# Tuning a minibinder against a lipoate–protein ligase

The target was a lipoate–protein ligase from the TACK group, possibly a single domain of it: MRRTSMGKTLKVEMTMNVSEGRIVNVTISGDFFAYPSETLEELELEIRGKTVEEALKIIDDYEGRVKLVGASLQDVKQLIQQAGREKPDRKSPA

The starting design was an 88-residue minibinder: SNSDLPTVEDYINYGRQVIEAKNAIGGAPPARRLRLFKKLIKFLEKRLKELEESEDPEVKKNRKNLVRMFKEILKMLREEVKEAEEEQ

Structure prediction before any mutation:
Amino acid sequence: MRRTSMGKTLKVEMTMNVSEGRIVNVTISGDFFAYPSETLEELELEIRGKTVEEALKIIDDYEGRVKLVGASLQDVKQLIQQAGREKPDRKSPA
Amino acid sequence: SNSDLPTVEDYINYGRQVIEAKNAIGGAPPARRLRLFKKLIKFLEKRLKELEESEDPEVKKNRKNLVRMFKEILKMLREEVKEAEEEQ
Repeated sequence: MRRTSMGKTLKVEMTMNVSEGRIVNVTISGDFFAYPSETLEELELEIRGKTVEEALKIIDDYEGRVKLVGASLQDVKQLIQQAGREKPDRKSPA
Repeated sequence: SNSDLPTVEDYINYGRQVIEAKNAIGGAPPARRLRLFKKLIKFLEKRLKELEESEDPEVKKNRKNLVRMFKEILKMLREEVKEAEEEQ
């Protein structure tokens, strides 16, 4: 099920396997700068298949490996937690 | 909601974060530095426009100082772009 969480300059879109409580996919986007940009893509891939709790620990491991402007990894953690608690979006893409 | 608008602290943090990113980028090859500094300039110009148009009372009180800070950082970034262009 797809879930969207929004911050000031940051959006997290997350699909979860509800029966397993595991993240299927996550996309981190918004009006922010990231360097290296590849490192955020690596983070997105690493948290696939993880629980929200496991994903938060993985995000902590990325601290210092990516420089963010207009956002923080703490913001990403908060948005992932919110997405894990919120009701699914009305319609998933086909 | 109104809580989603940037605060004075957010604008100060944008400035700090840009300086940290600028320093991290400084070790990259000239072509990469040029591209990345141009992206930082675009980010900061967008935030500067938002800052100048903000209706937040605390932002309005601090607007002159925040704009001065942003323009100083933009000047530094534009010099970095010129230097990277000359190295190519």

The site on the target combined strand residues, including Phe33, Tyr35, Lys67 and Val69, with loop residues, including Lys8, Asp31, Phe32, Gly70 and Ala71. The binder met it with two helices. Helix 1 ran from Asp10, paired with target Lys8, past target Gly70 and Val69 to Ala24 and Ile25, which lay against target Tyr35. Helix 2 covered target Phe33 and presented Lys46 and Arg47 to target Asp31.

Every structure and every verdict on binding here was computed, and none was measured. Each step mutated the best design so far, called the reference, and was compared with it.

## Step 1: Y14H + L40R + K46Y

With Y14H + L40R + K46Y, the modelled interface deteriorated. Binder Tyr14 had rested on target Gly70, Leu40 on target Phe33, and Lys46 had formed a salt bridge with target Asp31. The binder shifted to a different pose, in which none of the replacements held a steady contact. Losing both nonpolar packing and a charge pair was a plausible cause, and the starting design remained the reference.

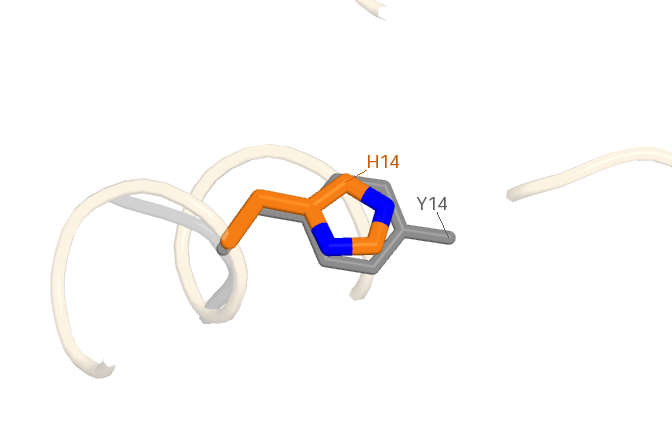
Y14H, with the old binder laid onto the new pose, the old side chain gray and the new one orange; target residues, blue in close-ups, are too distant to be drawn here. These views use one predicted model apiece and draw its polar contacts as dashes; the text goes by what most predictions agree on, which may be fewer bonds.

## Step 2: A24M + K39Y

A24M + K39Y made the modelled interface deteriorate sharply. Binder Ala24 had sat against target Tyr35 and Lys67, while Lys39 lay on target Phe33, as lysine's long aliphatic stem allows. The variant could not be placed with confidence, leaving no contacts to show which mutation was responsible. Both were dropped.

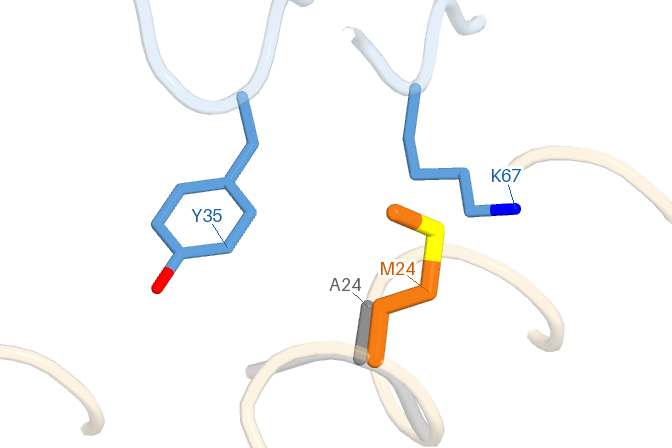
A24M, laid onto the earlier design's pose, beside target Tyr35 and Lys67.

## Step 3: A24K + L40F + K46Y

The modelled interface deteriorated under A24K + L40F + K46Y. No reliable pose emerged, and the reference stood. Lysine at binder position 24 would have brought positive charge near target Lys67, phenylalanine at 40 would have added bulk against target Phe33, and tyrosine at 46 could not form the salt bridge with target Asp31. Any of these might have contributed.

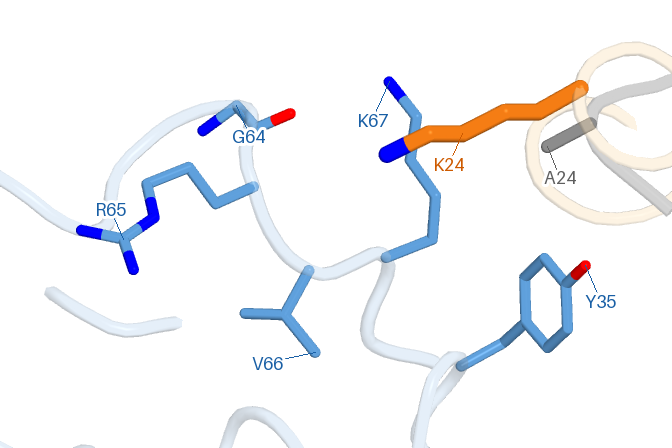
A24K, laid onto the earlier design's pose, with target Tyr35 and Gly64 through Lys67.

## Step 4: Q17F + A24W

Q17F + A24W brought a large deterioration in the modelled interface and was discarded. Binder Gln17 had packed against target Val69 and hydrogen-bonded to the backbone of Gly70 and Ala71, bonds that a phenyl ring cannot make. That loss was a reasonable suspect, but without a trustworthy pose it could not be separated from the tryptophan introduced near target Tyr35 and Lys67.

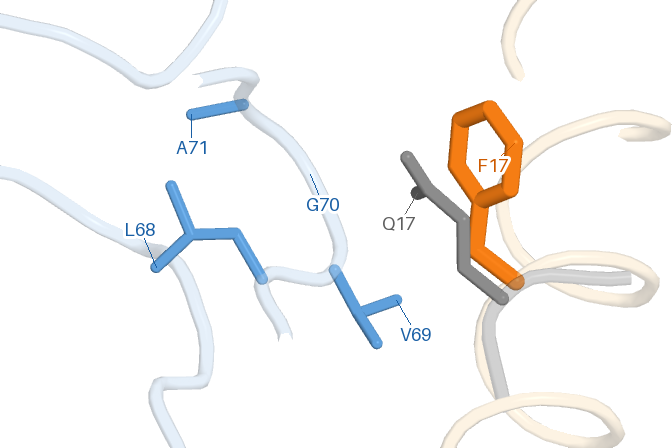
Q17F beside target Leu68, Val69, Gly70 and Ala71.

## Step 5: V18A + F43Y

With V18A + F43Y, the modelled interface improved. Binder Phe43 had packed against target Phe32, Val69 and Gly70. Tyr43 lay against target Asp31, Phe32, Phe33 and Val69, and hydrogen-bonded to the backbone of Asp31 and Val69. Meanwhile, binder Ala18 only grazed target Val69, where valine had packed, and Leu36 lost its contact with target Phe33.

Tyrosine keeps the aromatic ring while adding a hydroxyl that can both donate and accept hydrogen bonds. That probably explained the gain, although the smaller residue at 18 may also have helped. Both mutations entered the reference.

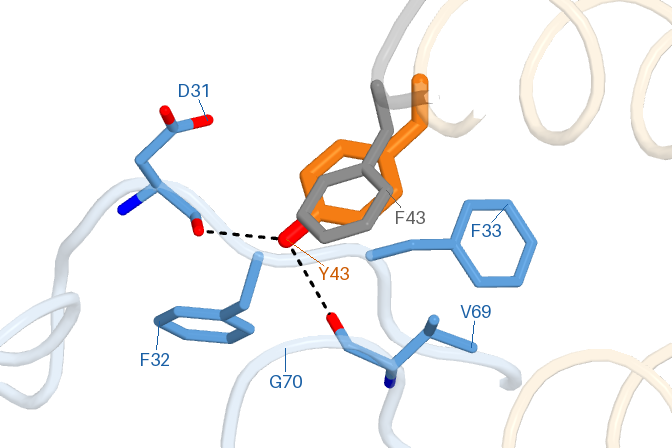
F43Y among target Asp31, Phe32, Phe33, Val69 and Gly70.

## Step 6: S3P + D4N

S3P + D4N improved the modelled interface greatly, and both were carried forward. These positions, in the binder's N-terminal loop, only brushed target Lys8 before and after, so the contacts did not explain the result. Proline restricts backbone motion and asparagine removes a negative charge, but any role for either effect was conjecture.

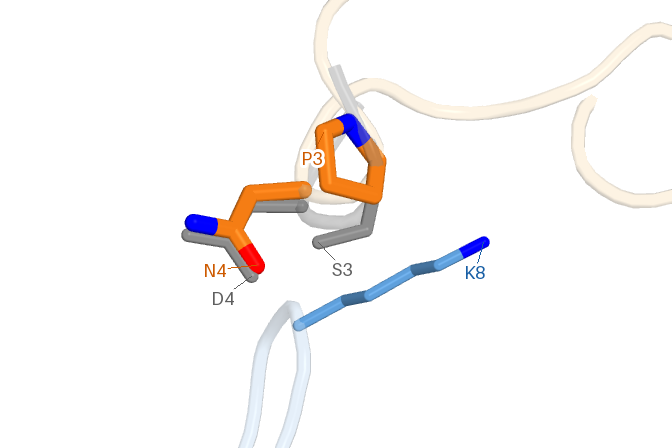
S3P + D4N near target Lys8.

## Step 7: Y14M + E20D

After Y14M + E20D, the modelled interface deteriorated markedly, and neither was kept. Binder Tyr14 had covered target Gly70, whereas Met14 made only glancing contact with Val69 and Gly70. Binder position 20 stayed at the fringe of target Lys67 with either acid. Glycine leaves the backbone exposed, which suits a flat ring, so losing the tyrosine seemed the likelier cause.

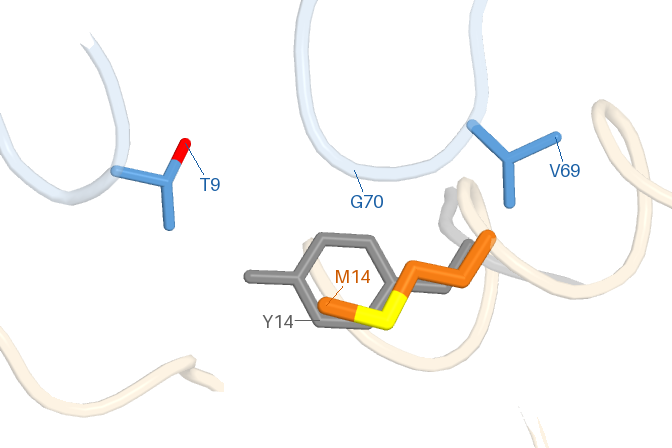
Y14M with target Thr9, Val69 and Gly70.

## Step 8: L36F + Y43F

L36F + Y43F caused a steep deterioration of the modelled interface. The variant had no dependable pose and was set aside. Binder Leu36 had packed against target Tyr35, and Y43F removed the hydroxyl that reached the backbone of target Asp31 and Val69. The result fitted a useful role for those bonds, but the starting design had docked with Phe43, so the larger residue at 36 may have shared the blame.

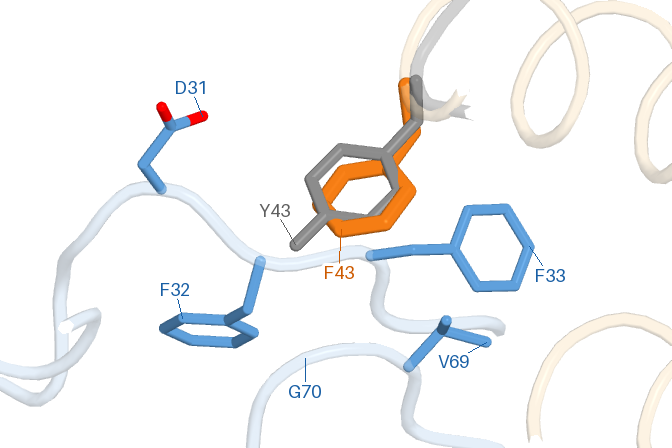
Y43F with target Asp31, Phe32, Phe33, Val69 and Gly70.

## Step 9: E20A + A21F + I25V

The modelled interface deteriorated severely with E20A + A21F + I25V, leaving the reference unchanged. Binder Ala20 lost the faint contact with target Lys67. Phe21 reached target Tyr35 as well as Phe33, which alanine had already touched, and binder Leu40 gained target Val69. However, Val25 kept only Tyr35, whereas isoleucine had also packed against Phe33. The new ring apparently did not make up for the disturbed fit around it.

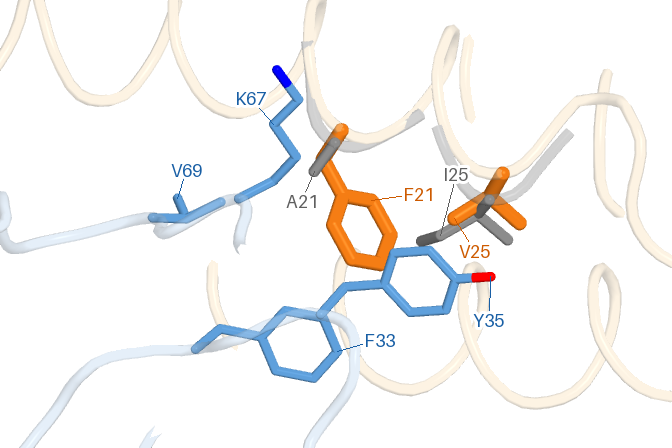
A21F + I25V with target Phe33, Tyr35, Lys67 and Val69.

## Step 10: P3R + Y14Q

P3R + Y14Q led to a large deterioration in the modelled interface, and the pose became uncertain. Arginine replaced the binder's proline with a flexible, positive residue near target Lys8, while glutamine took away the ring over target Gly70. The outcome agreed with a preference for Tyr14, though the loop change could also have accounted for it. Neither was retained.

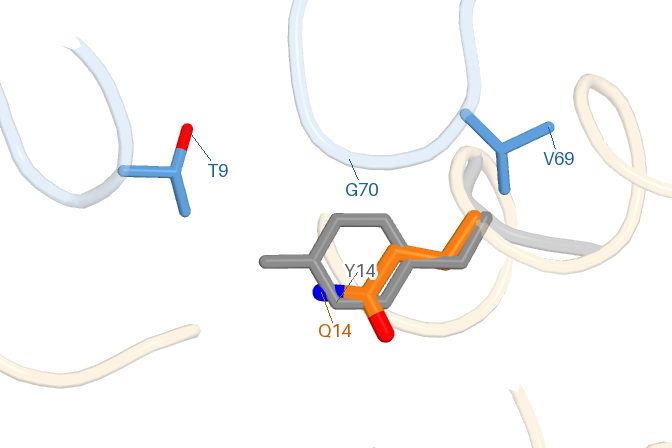
Y14Q, laid onto the earlier design's pose, with target Thr9, Val69 and Gly70.

## Step 11: A24W + L36I

A24W + L36I left the modelled interface essentially unchanged. Binder Trp24 packed against target Tyr35 and Lys67, as alanine had. Ile36 touched target Phe33 in addition to Tyr35, and binder Arg32 also settled against Tyr35. Position 24 could therefore hold a large residue in this setting, which pointed toward Q17F as the problem in step 4, although the backgrounds differed. With no net gain, the reference stayed.

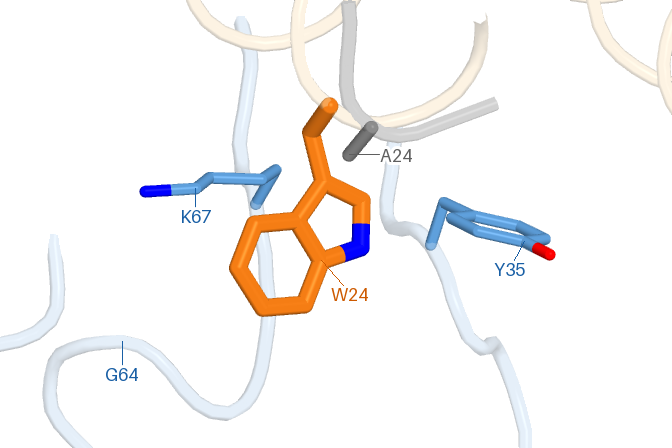
A24W beside target Tyr35, Gly64 and Lys67.

## Step 12: Y43Q + R47Y

Under Y43Q + R47Y, the modelled interface deteriorated drastically. Binder Tyr43 had combined ring packing with backbone hydrogen bonds, and Arg47 had held target Asp31 through both a salt bridge and a backbone hydrogen bond. Glutamine lacks the ring and tyrosine lacks the charge, so the pair probably undid much of the grip on this loop. No credible pose was found, and both were dropped.

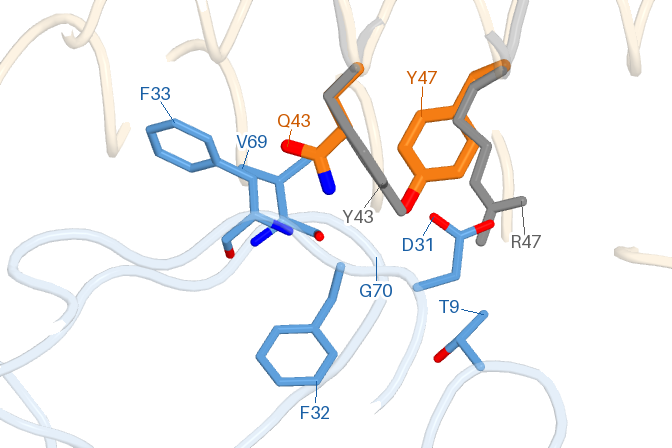
Y43Q + R47Y, laid onto the earlier design's pose, with target Thr9, Asp31, Phe32, Phe33, Val69 and Gly70.

## Step 13: I25A + K46N

I25A + K46N also made the modelled interface deteriorate substantially, and the variant was not kept. Binder Ile25 had spanned target Phe33 and Tyr35, a reach that alanine probably could not match. Neutral Asn46 could not replace the salt bridge from lysine to target Asp31. The pose was too uncertain to tell which loss mattered more.

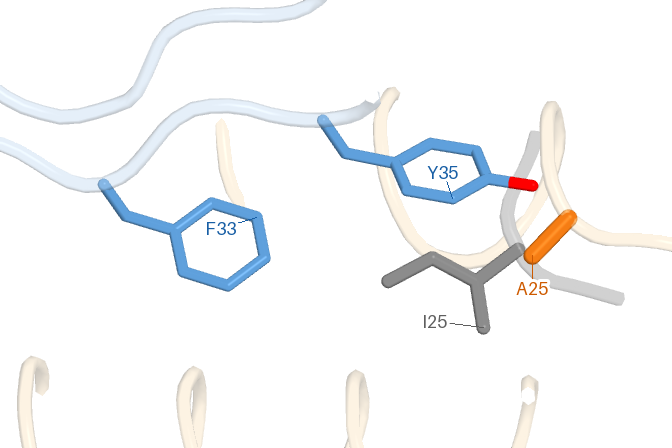
I25A, laid onto the earlier design's pose, with target Phe33 and Tyr35.

## Step 14: D10L + R47E

With D10L + R47E, the modelled interface deteriorated. Binder Leu10 held no stable contact where aspartate had paired with target Lys8. Glu47 placed a negative charge near target Asp31, replacing arginine's salt bridge and hydrogen bond. Binder Tyr43, though unmutated, lost its hydrogen bonds to the backbone of target Asp31 and Val69, suggesting that the charge pairs helped position it. The reference was retained.

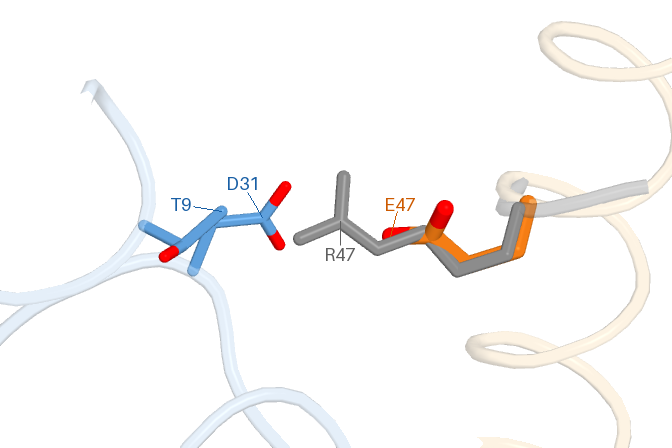
R47E near target Thr9 and Asp31.

## Step 15: E20D + R32E + L36S

E20D + R32E + L36S improved the modelled interface and became the reference. Binder Arg32 had only skimmed target Tyr35 and Glu38, whereas Glu32 packed against Tyr35 and hydrogen-bonded to it. Binder Ser36 kept leucine's contact with that ring, and Asp20 remained marginal to target Lys67. A carboxylate is a good acceptor for a tyrosine hydroxyl, making the new bond the most visible explanation, though no mutation was tested alone.

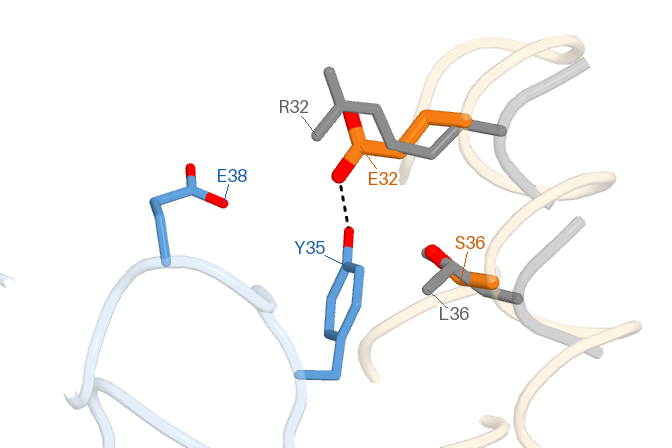
L36S + R32E with target Tyr35 and Glu38.

## Step 16: L5I + A21F

The modelled interface deteriorated heavily after L5I + A21F, and both were discarded. Binder position 5 remained in only faint contact with target Lys8. Phe21 packed against target Phe33, Tyr35 and Lys67, where Ala21 had made only light contacts, and binder Leu40 gained target Val69. But binder Ala24 lost target Tyr35 and Lys67, and Ile25 lost Phe33. As in step 9, the ring seemed to gain contacts at its neighbours' expense.

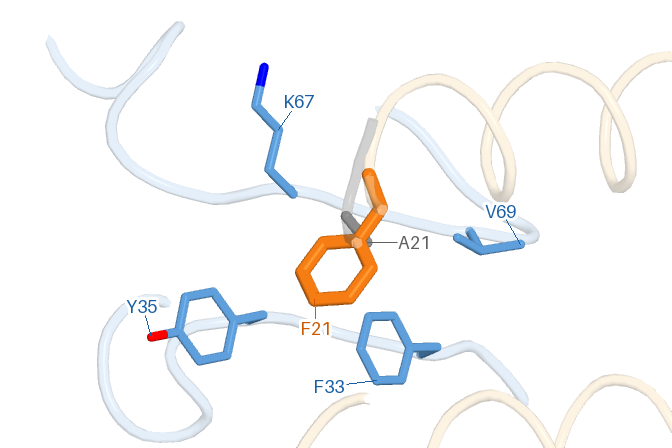
A21F among target Phe33, Tyr35, Lys67 and Val69.

## The final design

The best design came from step 15 and carried S3P + D4N + V18A + E20D + R32E + L36S + F43Y: SNPNLPTVEDYINYGRQAIDAKNAIGGAPPAERLRSFKKLIKYLEKRLKELEESEDPEVKKNRKNLVRMFKEILKMLREEVKEAEEEQ

Its modelled interface was confidently predicted and greatly improved over the start. Binder Asn4 now packed against target Lys8, and Gln17 also reached target Leu68.

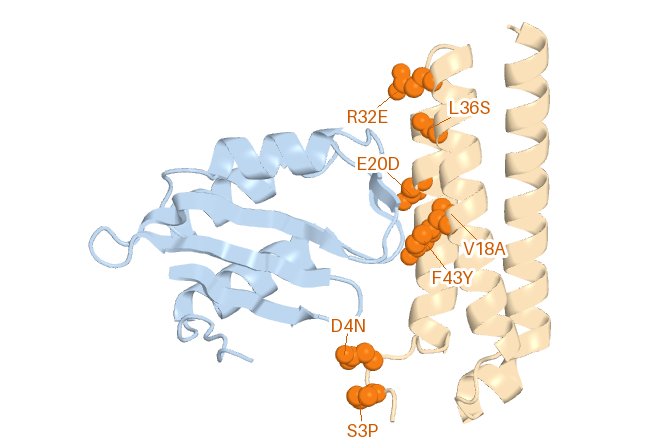
The final complex, with the target pale blue, the binder pale orange and side chains that differ from the start as orange spheres.

## What this target wants from a binder

The predictions favored binder side chains that engaged the target's exposed backbone: tyrosine at 43 bridging Asp31 and Val69, glutamine at 17 bonding to Gly70 and Ala71, and tyrosine at 14 lying over Gly70. They also favored complementary charges, with binder Asp10 facing target Lys8, and binder Lys46 and Arg47 facing target Asp31.

Over target Phe33 and Tyr35, the preferred fit used aliphatic packing from binder Ile25, Lys39 and Leu40, small residues at 21 and 36, and a hydrogen-bond acceptor at 32. Alanine sufficed at 24, where tryptophan was tolerated once without benefit. Binder Pro3 and Asn4 together gave the largest predicted gain, for reasons the contacts left open.

The predictions argued against a bulky ring at binder position 21, shortening Ile25, replacing Tyr14, Gln17 or Tyr43, and removing or reversing the paired charges. Because every step combined mutations, each single-position preference remained an inference.